Changing a nanobody against a PABC domain

The target was a PABC domain-containing protein from Ranunculales.

Target sequence: MLGEQLYPLVKNIEHDYAGKITGMLLEMDKTEVLHLIESPDALKRKVSEAMDVLQRAGSGTDAADQLGSLSLN

Starting nanobody, numbered sequentially rather than by an antibody scheme: QVQLVESGGGLVQAGGSLRLSCAASGRTSSIYAMGWFRQAPGKEREIVGAINWSDGSTYYADSVRGRVTISRDYAQNTVYLQMNSLKPEDTAVYYCAADVIPVKPNGYNFYLYDYWGQGTQVTVSS

Folding the sequences together gives this model.
Amino acid sequence: MLGEQLYPLVKNIEHDYAGKITGMLLEMDKTEVLHLIESPDALKRKVSEAMDVLQRAGSGTDAADQLGSLSLN
Amino acid sequence: QVQLVESGGGLVQAGGSLRLSCAASGRTSSIYAMGWFRQAPGKEREIVGAINWSDGSTYYADSVRGRVTISRDYAQNTVYLQMNSLKPEDTAVYYCAADVIPVKPNGYNFYLYDYWGQGTQVTVSS
Repeated sequence: MLGEQLYPLVKNIEHDYAGKITGMLLEMDKTEVLHLIESPDALKRKVSEAMDVLQRAGSGTDAADQLGSLSLN
Repeated sequence: QVQLVESGGGLVQAGGSLRLSCAASGRTSSIYAMGWFRQAPGKEREIVGAINWSDGSTYYADSVRGRVTISRDYAQNTVYLQMNSLKPEDTAVYYCAADVIPVKPNGYNFYLYDYWGQGTQVTVSS
């Protein structure tokens, strides 16, 4: 239920990782999740924090070799 | 870039047993954990259980605890779900899922899983 409300809001901020970020946010306290649904600025900040965690956990060095060699600075 | 294929679903009588398999292919070295989920008609997809790919530790939802066992075969990149003492309420499509970005080691909501199989139907008749 909360995921169905939260997912489209997260998707508007981080399209490609919307599912994963939604899953991370749903692990928080329900009161905090409800606050994020009602506060766009709070949601943007929390999504940015979650994206930082996800990028560290996902380490893209080996997965990005082909794209990294084409880096377009 | 992980492909998952479930098999072993079918029709079984109440009290019976069934073993599901999930074969992983592609970038399987990235798999951190594998989970089994199920979805009955009109219900949300729910976790059945999960296994950590490196240490083999397992988690089981309360609704199936004591009746299911998850095991793995590293050499074949395959995970199994053994289900015993099946009940009509176990009727569902069963999905295998892979978590390849481990942001929450004890998180089991389905949003956390990155790759999914197409599902296999399990029907338990009385």

All structures and binding effects here were computed, and none were measured.

The first mutant combined I101→S and Y111→K in the nanobody's CDR3 loop. I101 touched the target's K20 and L54 and hydrogen-bonded to K20 through its backbone. Y111 lay against the target's G3, Y7, G19, T22, G23 and L26, with a hydrogen bond to the G3 backbone. The modelled complex seemed much more loosely bound than the starting design, our initial template. No reliable pose emerged. Glycines leave room for a flat ring to lie close to a helix, and lysine was probably a poor substitute, though shrinking I101 may also have hurt.

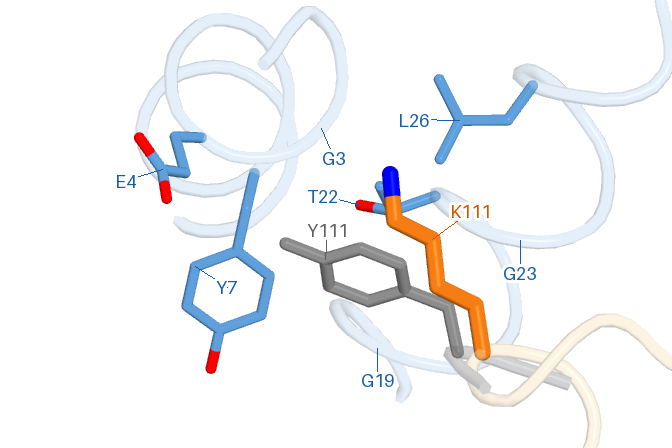
Y111→K laid onto the template's pose, with the old side chain gray, the new one orange, and target residues including G3, Y7 and G23 blue. These views use one predicted model apiece and draw its polar contacts as dashes; the discussion ignores those that don't recur across predictions.

Next came Y108→R and Y111→H. Y108 only grazed the target's E27, while Y111 covered the glycine-rich patch. Compared with the template, predicted binding was judged far worse, and the nanobody could not be placed confidently. Histidine keeps a ring, but perhaps one too small and polar to do tyrosine's job.

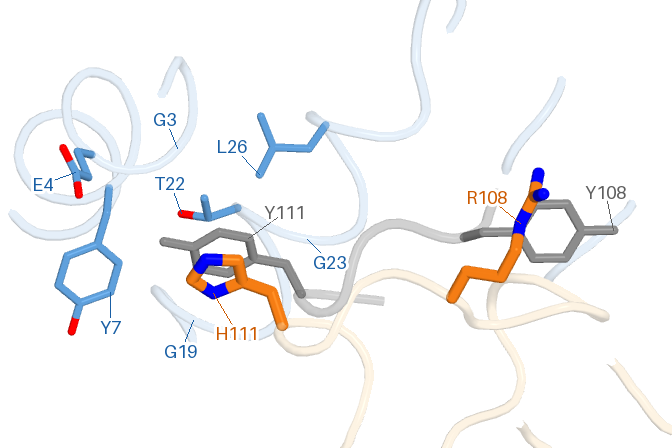
Y111→H and Y108→R, shown with the target's G3, Y7, G19 and G23.

Another mutant carried Y108→N, N109→Y and L112→Y. Beside the peripheral Y108, N109 hydrogen-bonded to the target's E27 and G23 backbone. L112 rested on the target's G23, M24 and E27, its backbone bonded to K20. Predicted affinity fell sharply, leaving no dependable pose. Two large rings may have crowded the target's helix.

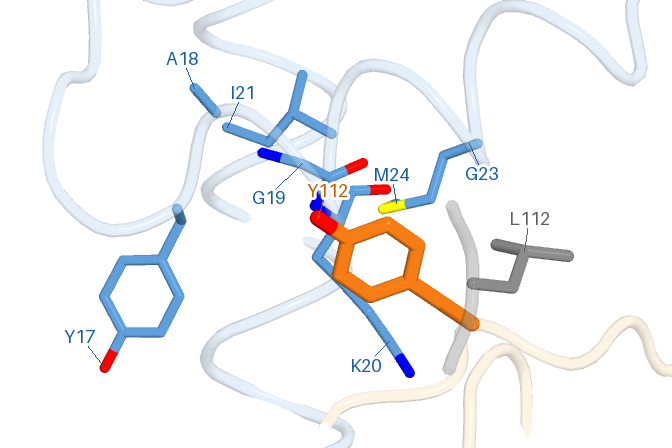
L112→Y laid onto the template's pose, near the target's K20, G23 and M24.

D99→T and L112→E changed a salt-bridge partner of the target's K20 and the leucine lying over its M24 and E27. The pair greatly lowered predicted affinity, and the binding arrangement became uncertain. The likely trouble was electrostatic: one acid was taken from beside a lysine, and another was placed near a glutamate.

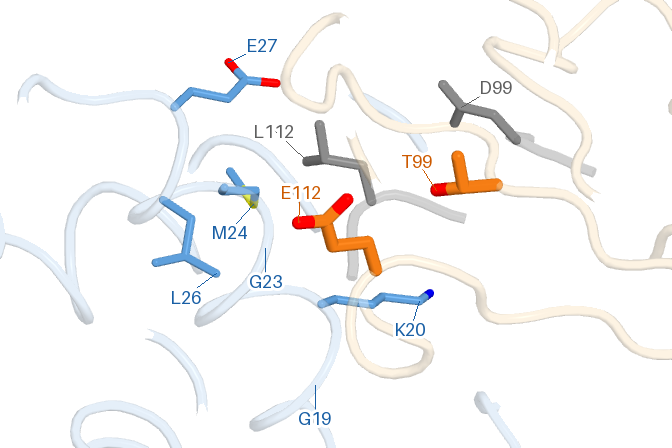
L112→E and D99→T, shown with the target's K20, M24 and E27.

V103→L, N109→Q and Y111→R were tried together. V103 nestled against the target's K20, M24 and L54, N109 bonded to its G23 and E27, and Y111 covered its glycine patch. The computed complex seemed far looser, with no convincing pose. Losing the tyrosine could explain this, but even the conservative changes added length where space may have been tight.

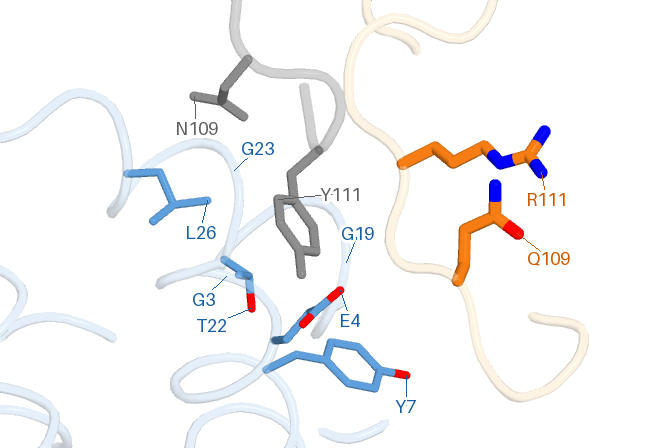
Y111→R and N109→Q, shown with the target's G3, Y7, G23 and L26.

G107→R and N109→R replaced a glycine that brushed the target's E27 and the asparagine bonded to its E27 and G23. Predicted binding came out much worse than the template's, without a trustworthy pose. Arginine can pair with glutamate, but its long side chain probably could not reproduce asparagine's close hydrogen bonds.

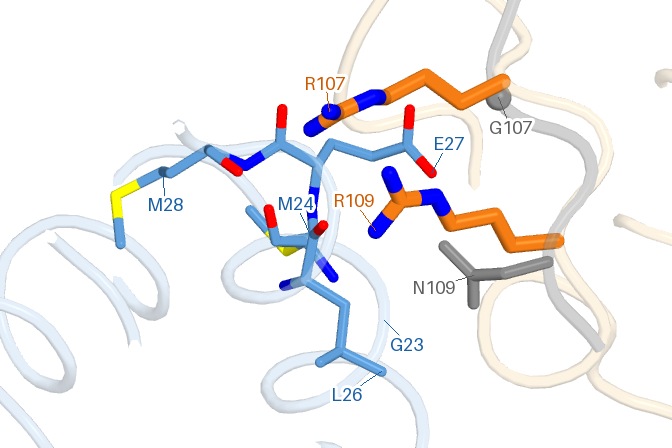
N109→R and G107→R laid onto the template's pose, near the target's G23 and E27.

The next changes were I101→Q, N109→T and L112→I. I101 touched the target's K20 and L54, while N109 and L112 both met its G23 and E27. Expected affinity dropped steeply, and no pose was well supported. Threonine lacks asparagine's amide, glutamine is more polar than isoleucine, and isoleucine branches nearer the backbone than leucine. Any of these could have spoiled the fit.

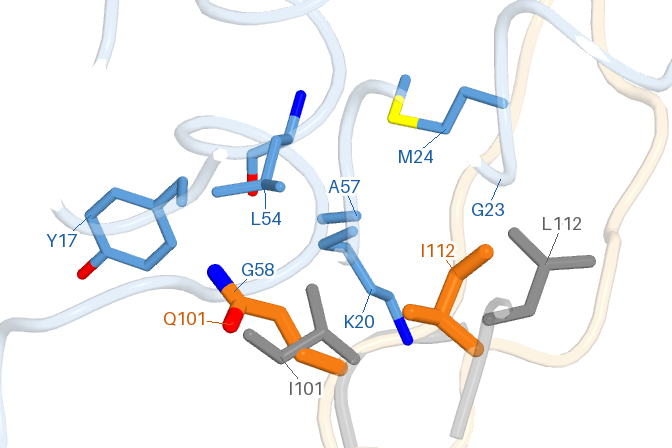
L112→I and I101→Q laid onto the template's pose, near the target's K20, M24 and L54.

Then came K104→I, F110→I and L112→A. K104 leaned on the target's E27, F110 made no lasting contact, and L112 lay over its G23, M24 and E27. These changes raised predicted affinity, and the mutant became the template. I104 now spread across the target's K20, G23, M24 and E27, while A112 kept only the backbone bond to K20. The nanobody's N106 gained packing and a hydrogen bond with the target's E27. Its E44 lost a bond to the target's M1, and its D114 stopped packing against K20. Isoleucine seemed to take over the surface leucine had vacated, though no single change could be credited.

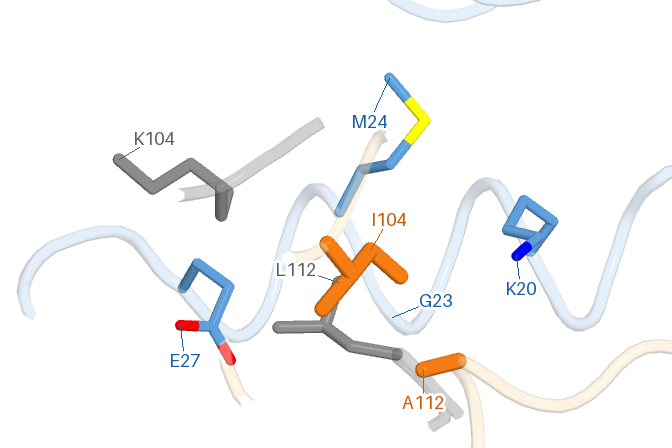
K104→I and L112→A, shown with the target's K20, G23, M24 and E27.

On this new template, V100→N was paired with N109→R. V100 had no steady partner, while N109 still bonded to the target's G23 and E27. The modelled complex seemed much more weakly bound and had no reliable pose. Arginine at 109 had now fared badly with different companions, making it the likelier cause.

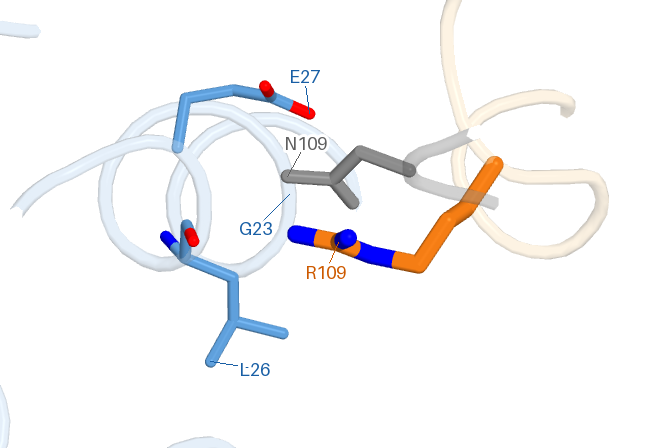
N109→R, shown with the target's G23, L26 and E27.

The following mutant joined R27→E in the nanobody's CDR1 with I101→W and V103→F. R27 made no regular contact, I101 kept its backbone bond to the target's K20, and V103 touched its K20, M24 and L54. Against the template, predicted binding was far poorer, and placement was uncertain. The aromatic rings may have been too bulky for this nonpolar patch.

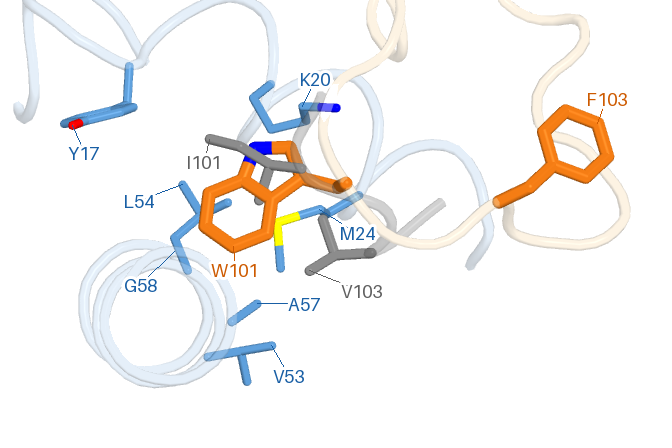
V103→F and I101→W laid onto the template's pose, near the target's K20, M24 and L54.

S30→K and V103→P changed a CDR1 serine with no steady contact and the valine resting on the target's K20, M24 and L54. Computed affinity decreased greatly, with no credible pose. Proline is close to valine in size, but it lacks the branched shape and restricts the backbone, which may have distorted the loop.

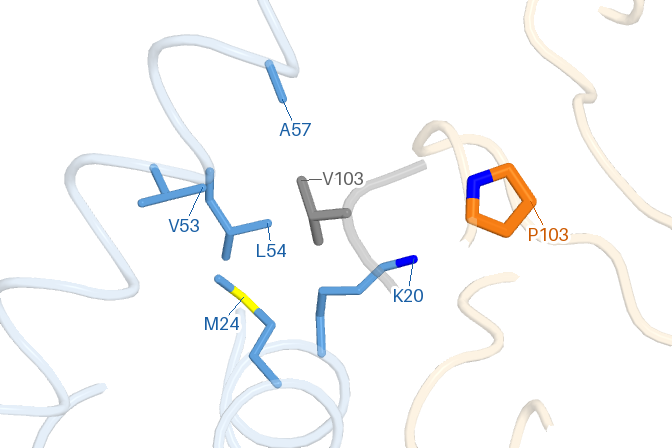
V103→P laid onto the template's pose, near the target's K20, M24 and L54.

N106→T and G107→P altered neighbors in CDR3. N106 touched and hydrogen-bonded to the target's E27, while G107 by now had no consistent contact. The pair improved predicted affinity and was carried into the template. T106 kept the same interactions and P107 added none, so the contacts did not explain the gain. Proline may have steadied the loop in its bound shape.

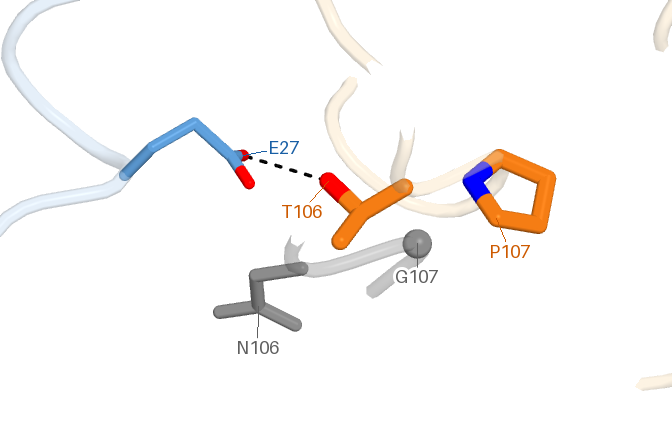
N106→T and G107→P, shown with the target's E27.

Next were T106→F and N109→H. Both old residues hydrogen-bonded to the target's E27, and N109 also bonded to its G23 backbone. The predicted complex seemed far less tightly bound. F106 had no steady hold on the target. H109 kept the E27 bond but merely rested against G23. Losing hydrogen bonds at both positions plausibly accounted for the drop.

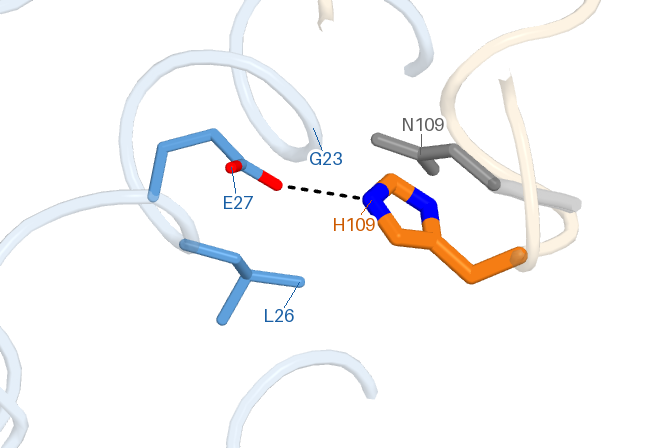
N109→H, shown with the target's G23, L26 and E27.

P102→S and N109→K replaced a proline without a steady partner and the asparagine bridging the target's G23 and E27. Modelled binding was judged much worse than the template's, and no pose could be trusted. Like arginine, lysine offered a complementary charge but probably the wrong geometry. Removing the proline may also have loosened the loop.

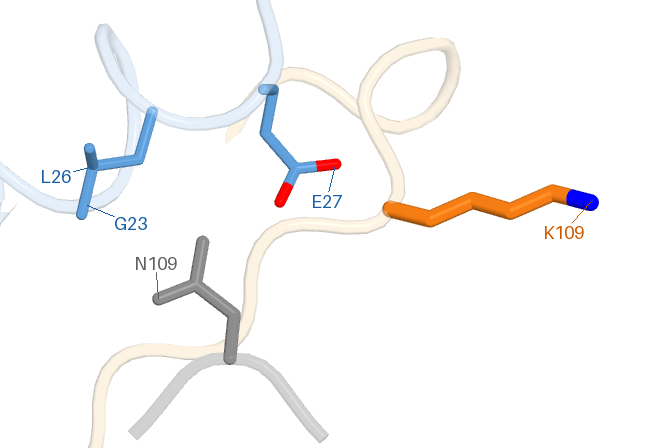
N109→K laid onto the template's pose, near the target's G23, L26 and E27.

I101→Q came back, this time with I104→R. I101 now touched the target's Y17 and K20, and I104 covered its K20, G23, M24 and E27. Predicted affinity fell a long way, with no settled pose. Both changes put polar groups where nonpolar side chains had packed, and arginine may have been repelled by the target's K20.

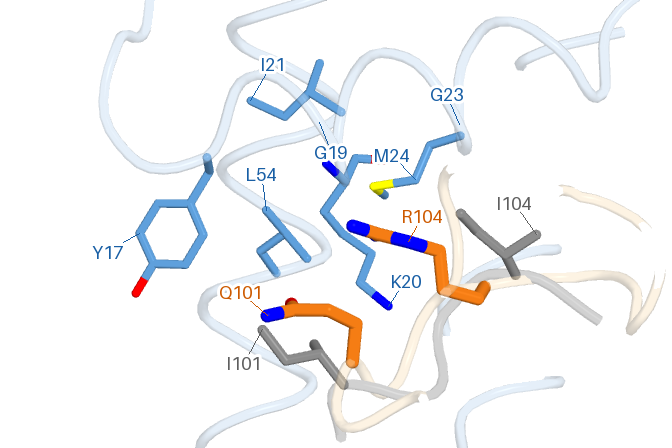
I104→R and I101→Q laid onto the template's pose, near the target's Y17, K20 and M24.

D55→G in CDR2 was combined with Y108→S in CDR3. Neither old residue had a steady contact in the template. The changes increased predicted affinity and were kept. Neither new residue gained a steady contact either, and T106 stopped packing against the target's E27 while keeping its hydrogen bond. The contacts offered no explanation for the improvement.

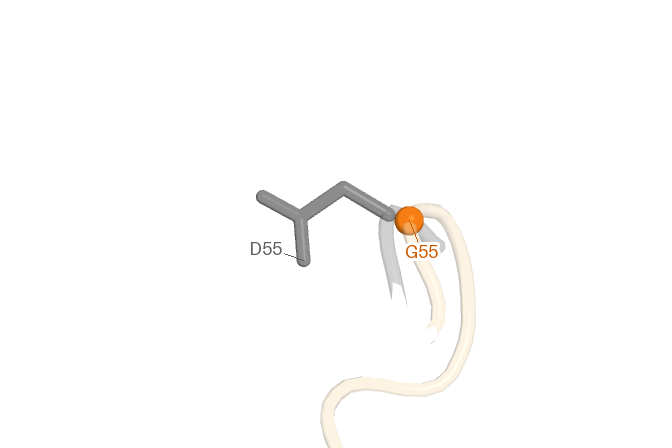
D55→G, with no target residue close enough to be drawn.

That mutant was the best overall, carrying D55→G, K104→I, N106→T, G107→P, Y108→S, F110→I and L112→A. It was predicted to bind far better than the starting nanobody, although confidence in its interface was only moderate.

Final sequence: QVQLVESGGGLVQAGGSLRLSCAASGRTSSIYAMGWFRQAPGKEREIVGAINWSGGSTYYADSVRGRVTISRDYAQNTVYLQMNSLKPEDTAVYYCAADVIPVIPTPSNIYAYDYWGQGTQVTVSS

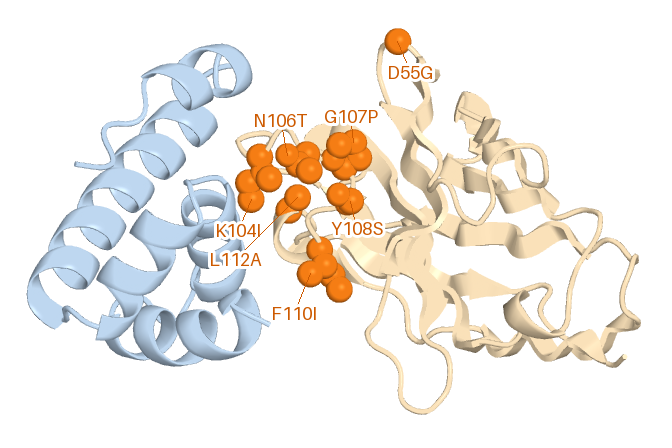
The final complex, with the target pale blue, the nanobody pale orange, and side chains that differ from the start as orange spheres.

For this target, the predictions favor a CDR3 fitted closely to the helix bearing K20, G23, M24 and E27. On the binder, they favor acids at 99 and 114 to pair with the target's K20, and compact, branched nonpolar side chains at 101, 103 and 104 to cover its K20, M24 and L54. The binder's P105 rests on the target's E27 and L67. Threonine at 106 and asparagine at 109 supply short hydrogen-bond donors for the target's E27, with N109 also reaching its G23 backbone. Tyrosine suits 111, over the glycine patch, and alanine suffices at 112 when isoleucine occupies 104.

The predictions argue against replacing the binder's N109 or Y111, putting bulky rings at 101, 103 or 112, and adding long positive side chains just because the target's E27 is nearby. Every mutant carried several changes, so these preferences are inferred from combinations.